# Nanobody binding at the strands and loops of a fungal lectin/glucanase fold

The site on this concanavalin A-like lectin/glucanase from Dothideomycetes posed a problem of mixed chemistry. Aromatic and aliphatic side chains lay among acidic, basic and neutral polar groups, spread over both strands and loops. A binder had to cover the greasy surfaces without stranding the polar groups beside them.

Target sequence: MFLVLLFAIGVFAQSSHYLFGPSFGIRTYPGNNAIIESFETTLLPGAPTDPPQSRLAIWPGLDTSNGDLIQPIVVSSNELMYTSGCGNPGKGYWCVFASTLHNRGQITGKQAPLAGTEGVHILIKYNPSTKKYDQTVSINGKAVSTLSTSSGKANGFYMQTECQGSHKGVVNAHSYVNTTIILEKPEPGWGLRPTRIINATADKAVTADAGKTWFFKSINIKQSLAPNDYKSN

Starting nanobody (VHH): QVQLQESGGGLVQPGGSLRLSCIASGRTSGISRMGWFRQVPGKERTFVSGINWYNGDTYYVNSVKGRFTISRDRAKNTVYLQMNSLKPEDTAVYYCAALAGRGFKTYWGQGTQVTVSS

The two are predicted to dock like this:
Amino acid sequence: MFLVLLFAIGVFAQSSHYLFGPSFGIRTYPGNNAIIESFETTLLPGAPTDPPQSRLAIWPGLDTSNGDLIQPIVVSSNELMYTSGCGNPGKGYWCVFASTLHNRGQITGKQAPLAGTEGVHILIKYNPSTKKYDQTVSINGKAVSTLSTSSGKANGFYMQTECQGSHKGVVNAHSYVNTTIILEKPEPGWGLRPTRIINATADKAVTADAGKTWFFKSINIKQSLAPNDYKSN
Amino acid sequence: QVQLQESGGGLVQPGGSLRLSCIASGRTSGISRMGWFRQVPGKERTFVSGINWYNGDTYYVNSVKGRFTISRDRAKNTVYLQMNSLKPEDTAVYYCAALAGRGFKTYWGQGTQVTVSS
Repeated sequence: MFLVLLFAIGVFAQSSHYLFGPSFGIRTYPGNNAIIESFETTLLPGAPTDPPQSRLAIWPGLDTSNGDLIQPIVVSSNELMYTSGCGNPGKGYWCVFASTLHNRGQITGKQAPLAGTEGVHILIKYNPSTKKYDQTVSINGKAVSTLSTSSGKANGFYMQTECQGSHKGVVNAHSYVNTTIILEKPEPGWGLRPTRIINATADKAVTADAGKTWFFKSINIKQSLAPNDYKSN
Repeated sequence: QVQLQESGGGLVQPGGSLRLSCIASGRTSGISRMGWFRQVPGKERTFVSGINWYNGDTYYVNSVKGRFTISRDRAKNTVYLQMNSLKPEDTAVYYCAALAGRGFKTYWGQGTQVTVSS
């Protein structure tokens, strides 16, 4: 845990500018030896904060053994450079892209606009031939962002809502539907023991193959108020 | 924490070319994107072109597609903008921008003037 936190928040004085809100997941901890081969979900993000402000991000992410965070991101921001790949689509829109956080920097795929009324399909899959995690982000059945990055073994996941400390206002409820996680080996009980539940609910996970494949029908993230419901990590 | 210095601006006739350079210094290890914006007096800065620092993917506003080419040299922490077929409406102060750190803060250079006139 401490080494993973050091990589995720290394010279992480800058993380005092990030606040973390509602979340759900099964994260890395002592005794959790599950390795994720495939992670798939559809995010229904709802509308972003109106008007756009400093960064607000919603993402599913995979923890990895080398400290990388494989995190396709749905983001709202008034920072011009941050959303430039999406043409600054304005009110009611997010910018979405494949992304891996590595060594304090973000490695990203192509950016695409996403209306708050659209869903975004996210697939993260380990490719044994290349030893990379392949991210595919799709809107309406069309891939809009892809990225392949080398990381340590994926050993946890979480859905996270996060914002810069200056972000103020209501963050809408949103959901992840049809989340399917395939582990390297069967791990009985794994999906039934979430380690992170913060202002979130989820249907009980199910498995039909002794814990190799886990399915969550719905993971629901409650509406929250930035910054009051948010805290530094 | 990131400092940006542009160079290469100047006066050029319509149809001419210029190459802008921008060197990043300071805490450059966290740069995720670099790019160029431009500003006409009395108006807001507008996006011109950007480049993904890791994979080299490029982005352009429609008005410069086919005429401008962005590139980077990661070893020199430098981004370039090759501007061909320049038009009077390209006249502006051009600003280098970098998106850096987990906070994705935008850092700005001081600007370099590009003037296209006959």

All structures and all effects on binding described here were computed, and none was measured. Residues are numbered sequentially along each chain, not by an antibody scheme. Each variant was compared with the parent sequence, meaning the best design up to that point.

## CDR3 and the target's tyrosines

Leu99→Ser, in the binder's CDR3, was predicted to leave binding about the same. Leucine had rested against target Met81 and Tyr82, which the smaller, polar serine hardly reached. Meanwhile, binder Arg102 gained a main-chain hydrogen bond to the backbone of target Arg104. Either the leucine contact contributed little or the new bond made up for it. The parent sequence kept leucine.

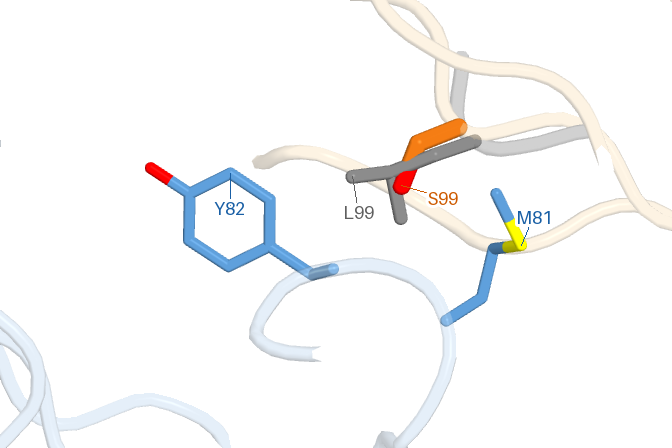
Leu99→Ser beside target Met81 and Tyr82, with the old side chain in gray, the new one in orange and target residues in blue. Each close-up shows one of several predicted models, with close polar atoms joined by dashes; the description keeps to bonds found in a majority of the models.

Gly103→Tyr, further along CDR3, gave a large predicted gain. Glycine had offered only a backbone hydrogen bond to target Tyr18, whereas tyrosine lay against target Tyr18, Phe20, Arg55 and Glu162. The backbone of binder Arg102 also bonded to target Arg104 and Gln106, and binder Phe104 reached target Ile73, although binder Tyr59 left target Gly85. An aromatic ring with a polar tip plausibly suited this patch of rings and charges, filling space that glycine had left empty. This variant became the parent sequence.

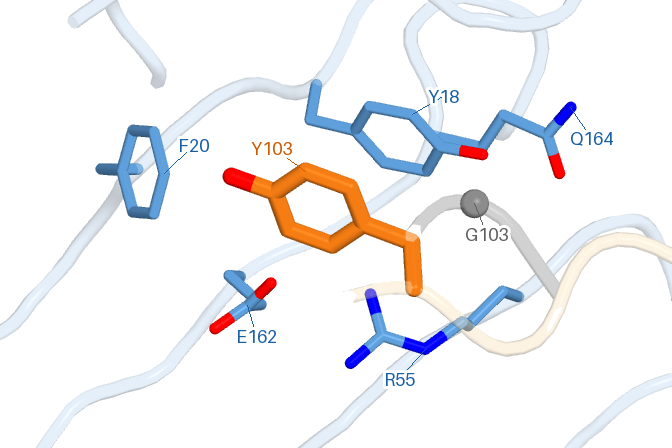
Gly103→Tyr with target Tyr18, Phe20, Arg55, Glu162 and Gln164.

## CDR2, CDR1 and the target's loops

Tyr59→Ile, in CDR2, was computed to be roughly neutral and was not kept. The tyrosine had only grazed target Lys110, and isoleucine made similarly faint contact with target Gly85. Exchanging one marginal contact for another apparently mattered little.

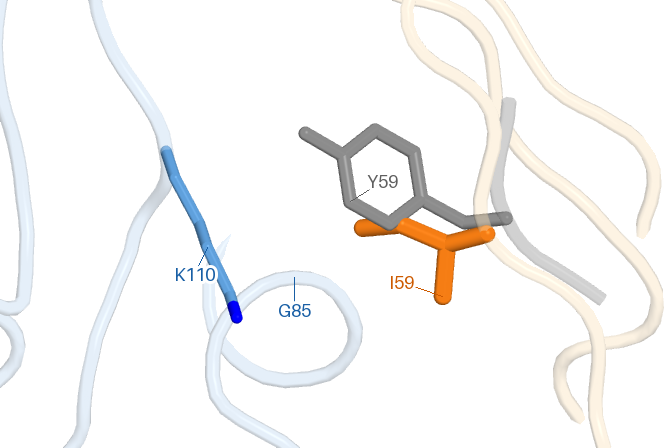
Tyr59→Ile near target Gly85 and Lys110.

Asn52→Thr, also in CDR2, was predicted to strengthen binding. Asparagine had hydrogen-bonded to the backbone of target Thr108, while threonine merely brushed target Thr108 and Gly109. The new contacts came from its neighbors: binder Asp57 settled against target Lys110 and bonded to its backbone, and binder Tyr59 returned to target Gly85. The compact threonine may have let the rest of CDR2 sit better, outweighing the lost bond. Thr52 was carried forward alongside Tyr103.

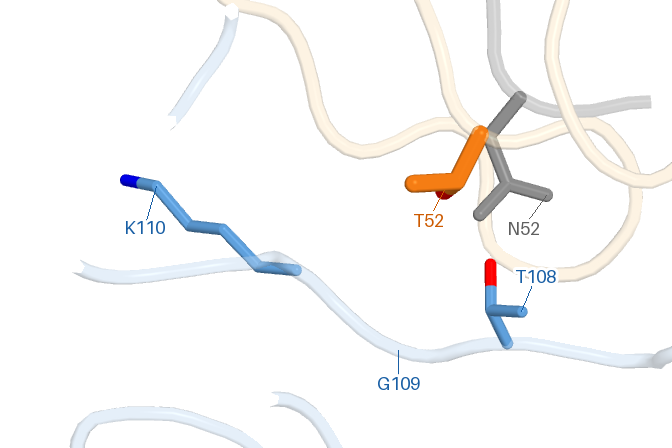
Asn52→Thr beside target Thr108, Gly109 and Lys110.

The CDR1 change Gly35→Leu made little predicted difference. Leucine pressed against target Met81, which glycine had scarcely contacted. Binder Tyr59, Phe104 and Trp108 also picked up contacts with target Ser84, Arg55 and Met81, respectively. However, Tyr59 lost its contact with target Lys110 and its hydrogen bond to the backbone of target Gln111. These effects may have cancelled, and glycine stayed.

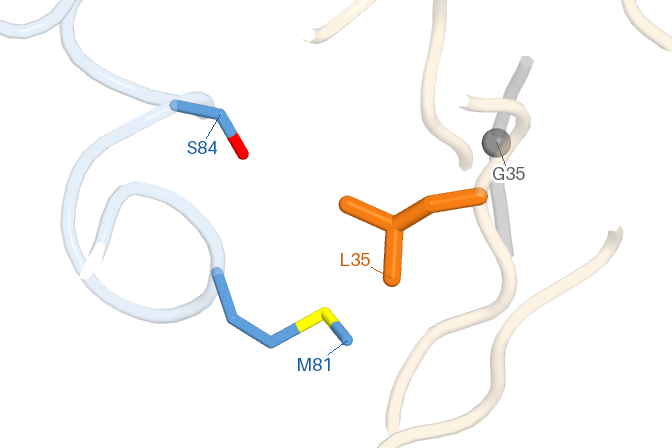
Gly35→Leu with target Met81 and Ser84.

## CDR3 across the target's strands

Gly101→Thr was computed to be strongly unfavorable. This CDR3 glycine had lain lightly along target Arg104, Gly105 and Gln106. With threonine, the nanobody shifted on the target, and the new residue's backbone bonded to target Tyr18. Binder Arg102 and Phe104 also met Tyr18, and binder Asn55 bonded to the backbone of target Thr108. In exchange, Arg102 lost its contact with target Leu101 and its backbone bond to target Arg104, and binder Tyr54 left target Leu147. The original fit probably depended on glycine's small size or backbone freedom, neither of which a branched residue could supply. The change was dropped.

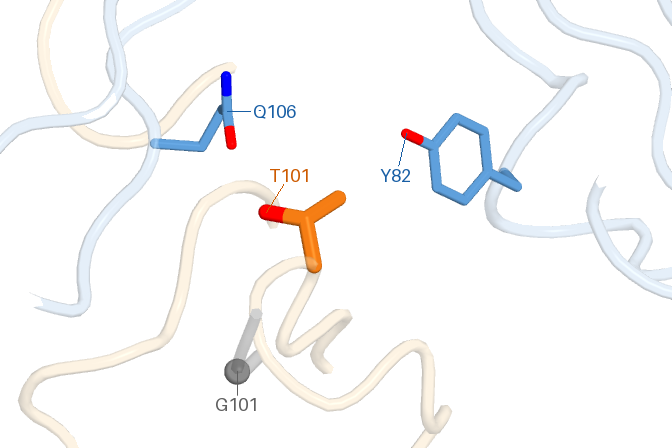
Gly101→Thr near target Tyr82 and Gln106, with the old binder laid onto the new pose.

With Tyr103→Arg, predicted binding stayed about level. In the model of the current parent sequence, the tyrosine's packing partner was target Tyr18. Arginine kept that contact and added a salt bridge to target Glu162, but also brought its positive charge close to target Arg55. Binder Arg102 gained contacts with target Asn103 and Arg104, while binder Asp57 lost its bond to the target Lys110 backbone. Attraction and repulsion may have offset each other, and tyrosine was retained.

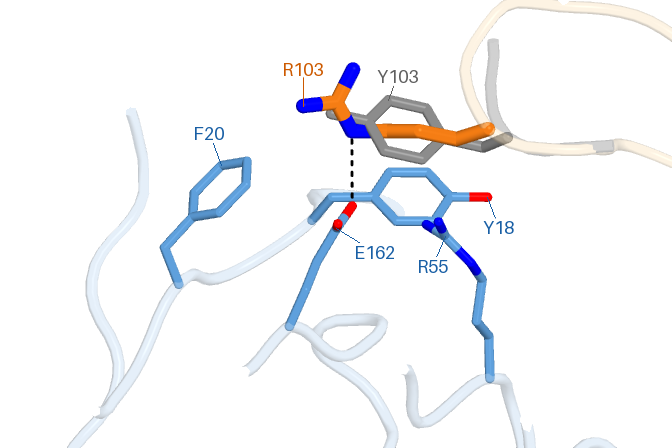
Tyr103→Arg among target Tyr18, Phe20, Arg55 and Glu162.

Phe104→Thr produced neither a clear predicted gain nor a clear loss. The phenyl ring had contacted target Ile73, Tyr82, Phe97, Gln106 and Thr108, of which threonine kept only Tyr82. In return, the backbones of binder residues 103 and 104 hydrogen-bonded to target Arg55, and that of residue 103 also bonded to target Tyr18. Binder Arg102 lost its bond to target Gln106. The new backbone bonds seemed to compensate for the lost packing, and the parent sequence was left as it was.

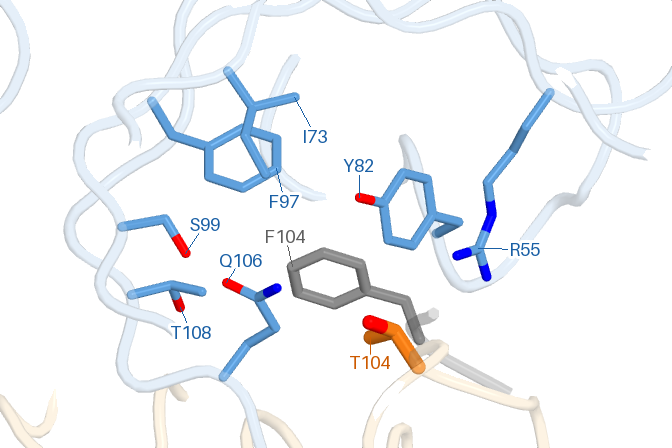
Phe104→Thr with target Arg55, Ile73, Tyr82, Phe97, Gln106 and Thr108.

Tyr103→Glu was predicted to weaken binding and was set aside. Glutamate still lay against target Tyr18 and added a backbone hydrogen bond to it. Binder Arg102 also reached Tyr18, while binder Asp57 lost its bond to target Lys110. That bond had also disappeared with arginine at position 103, at no net predicted cost, so charge was the likelier cause. A carboxylate near target Glu162 could have been repelled and costly to strip of water, and it formed no salt bridge with target Arg55 in return.

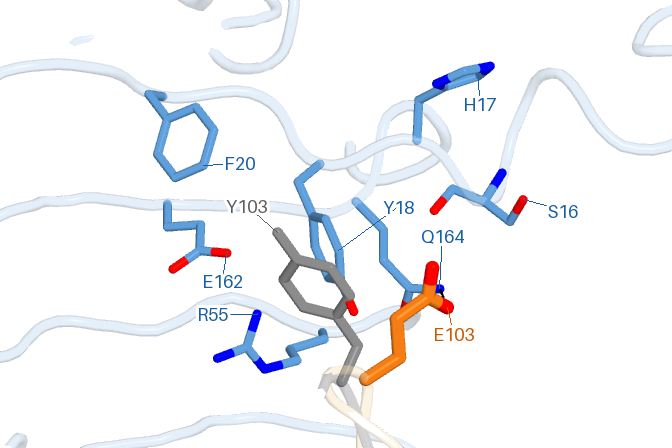
Tyr103→Glu with nearby target residues, including Tyr18, Phe20, Arg55 and Glu162.

## The CDRs along target Gln106 to Gln111

Ser32→Gly, in CDR1, brought a predicted loss. Serine had fitted against target Gln106, whereas glycine made only glancing contact with target Gln106 and Thr108. Binder Phe104 also drew away from target Ile73. Removing the side chain probably left a small gap and may have loosened the loop, so serine remained.

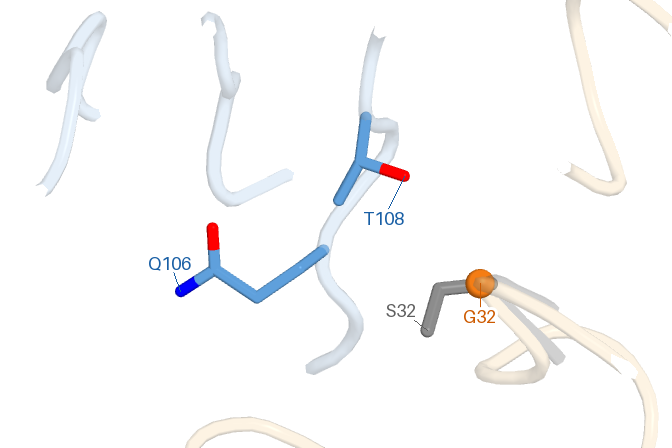
Ser32→Gly beside target Gln106 and Thr108.

In CDR2, Thr52→Gln was computed to be unfavorable and was not adopted. Where threonine had hardly met the target, glutamine hydrogen-bonded to target Thr108 and to the backbone of Gly109. Binder Asp57, however, lost its bond to the target Lys110 backbone. Surface hydrogen bonds largely replace bonds to water, and these may not have repaid the cost of ordering a longer side chain and disturbing its neighbor.

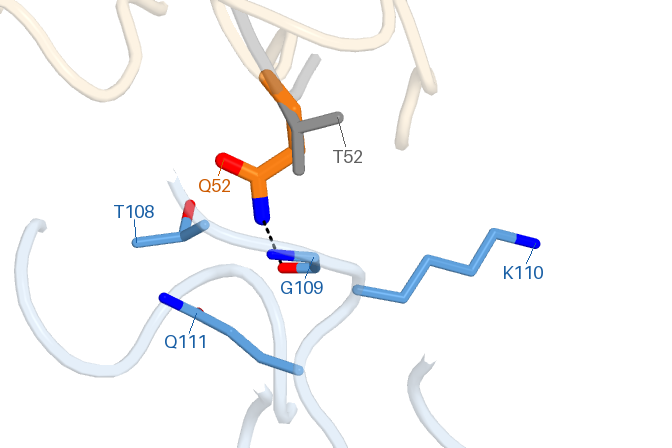
Thr52→Gln along target Thr108, Gly109, Lys110 and Gln111.

Ser32→Leu caused a large predicted loss. Leucine contacted target Gln106 as serine had, but the nanobody moved to a different pose. Binder Arg33 lost its hydrogen bond to target Gln111, and binder Asp57 lost both its packing and its bond with target Lys110. New CDR3 contacts with target Tyr18 and Arg55 did not make up the difference. Leucine was probably too bulky for the space, which, taken with the glycine result, suggested a close fit around a small side chain. Serine was kept.

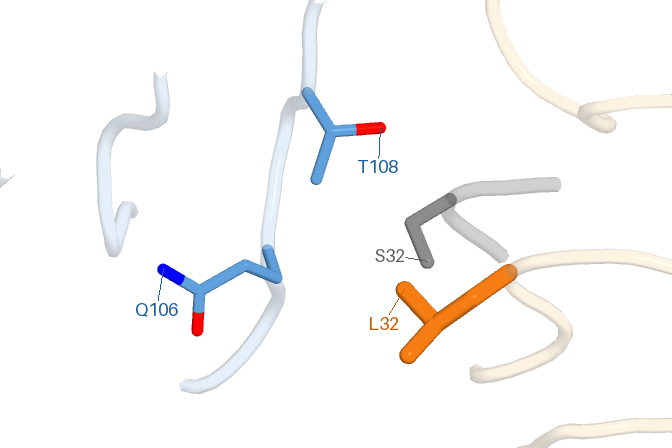
Ser32→Leu beside target Gln106 and Thr108.

The CDR3 change Phe104→Met was computed to be favorable. Methionine gave up target Ile73 but preserved the contacts with target Tyr82, Phe97, Gln106 and Thr108. Its backbone and that of binder Tyr103 also hydrogen-bonded to target Arg55. Threonine had allowed the same bonds to Arg55 while sacrificing most of the packing, so the advantage of a long, flexible, nonpolar side chain appeared to be that it permitted both. Met104 joined the parent sequence.

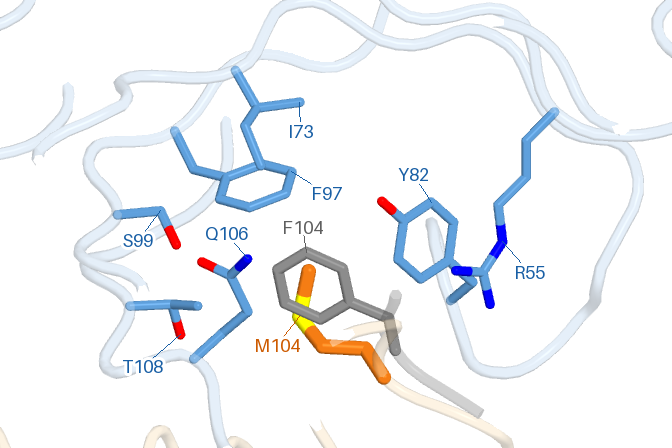
Phe104→Met with target Arg55, Ile73, Tyr82, Phe97, Gln106 and Thr108.

Thr52→Asn, which restored the starting residue in CDR2, was predicted to weaken binding. Threonine had only skimmed target Thr108, Gly109 and Lys110, while asparagine bonded to both the backbone and the side chain of Thr108. Yet binder Asp57 came away from target Lys110, binder Tyr59 lost its bond to the target Gln111 backbone, and binder Met104 lost target Phe97. As with glutamine, direct bonds from this position seemed to come at the expense of the surrounding fit. Threonine stayed.

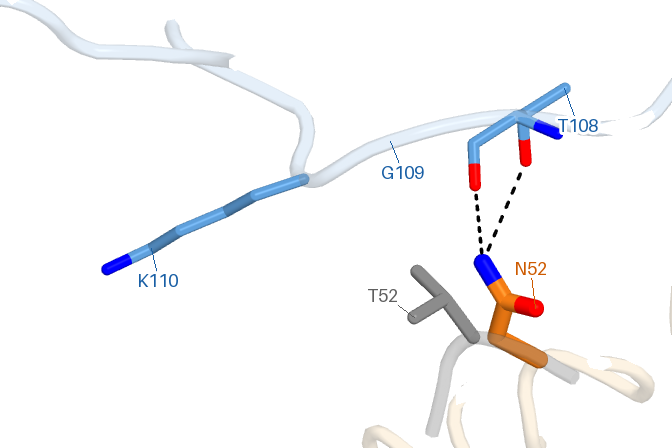
Thr52→Asn beside target Thr108, Gly109 and Lys110.

## The interface as a whole

The best design carried Asn52→Thr/Gly103→Tyr/Phe104→Met. It showed a large predicted gain over the starting nanobody, and its interface was modelled with confidence.

Final sequence: QVQLQESGGGLVQPGGSLRLSCIASGRTSGISRMGWFRQVPGKERTFVSGITWYNGDTYYVNSVKGRFTISRDRAKNTVYLQMNSLKPEDTAVYYCAALAGRYMKTYWGQGTQVTVSS

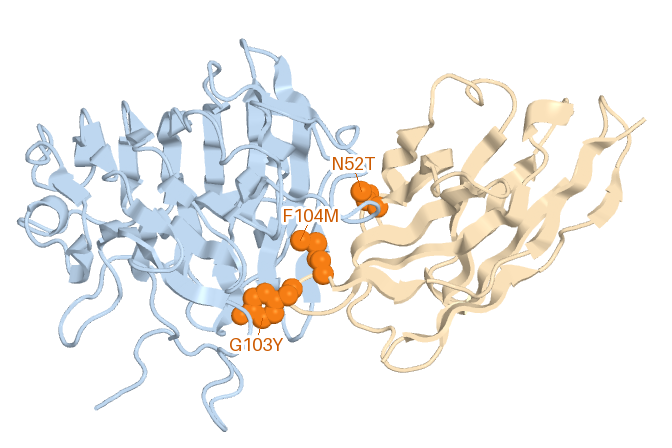
The final complex, with the target in pale blue, the binder in pale orange and the side chains that differ from the start as orange spheres.

CDR3 carried much of the modelled interface. Binder Arg102 lay against target Leu101, and the backbone of binder residues 102 to 104 bonded to target Arg104, Gln106 and Arg55. Binder Phe37, Ala97, Leu99 and Thr106 gathered around target Met81, binder Arg33 bonded to target Met81, Ser84 and Gln111, and binder Tyr54 covered target Ile107 and Leu147. Of the residues around Met81, Leu99 could give way to serine with little predicted effect.

The predictions favored a large side chain at binder position 103 to cover target Tyr18, with tyrosine and arginine doing about equally well. At 104 they favored flexible, nonpolar methionine, which reached target Tyr82 and Phe97 while the backbone engaged target Arg55. Along the target stretch from Arg104 to Lys110, they preferred small binder residues: glycine at 101, serine at 32 and threonine at 52. They disfavored glutamate at 103, the amide side chains at 52 despite their added hydrogen bonds, and removal of the side chain at 32. Above all, they argued against added bulk at 32 or 101, where the larger residues tried shifted the whole nanobody.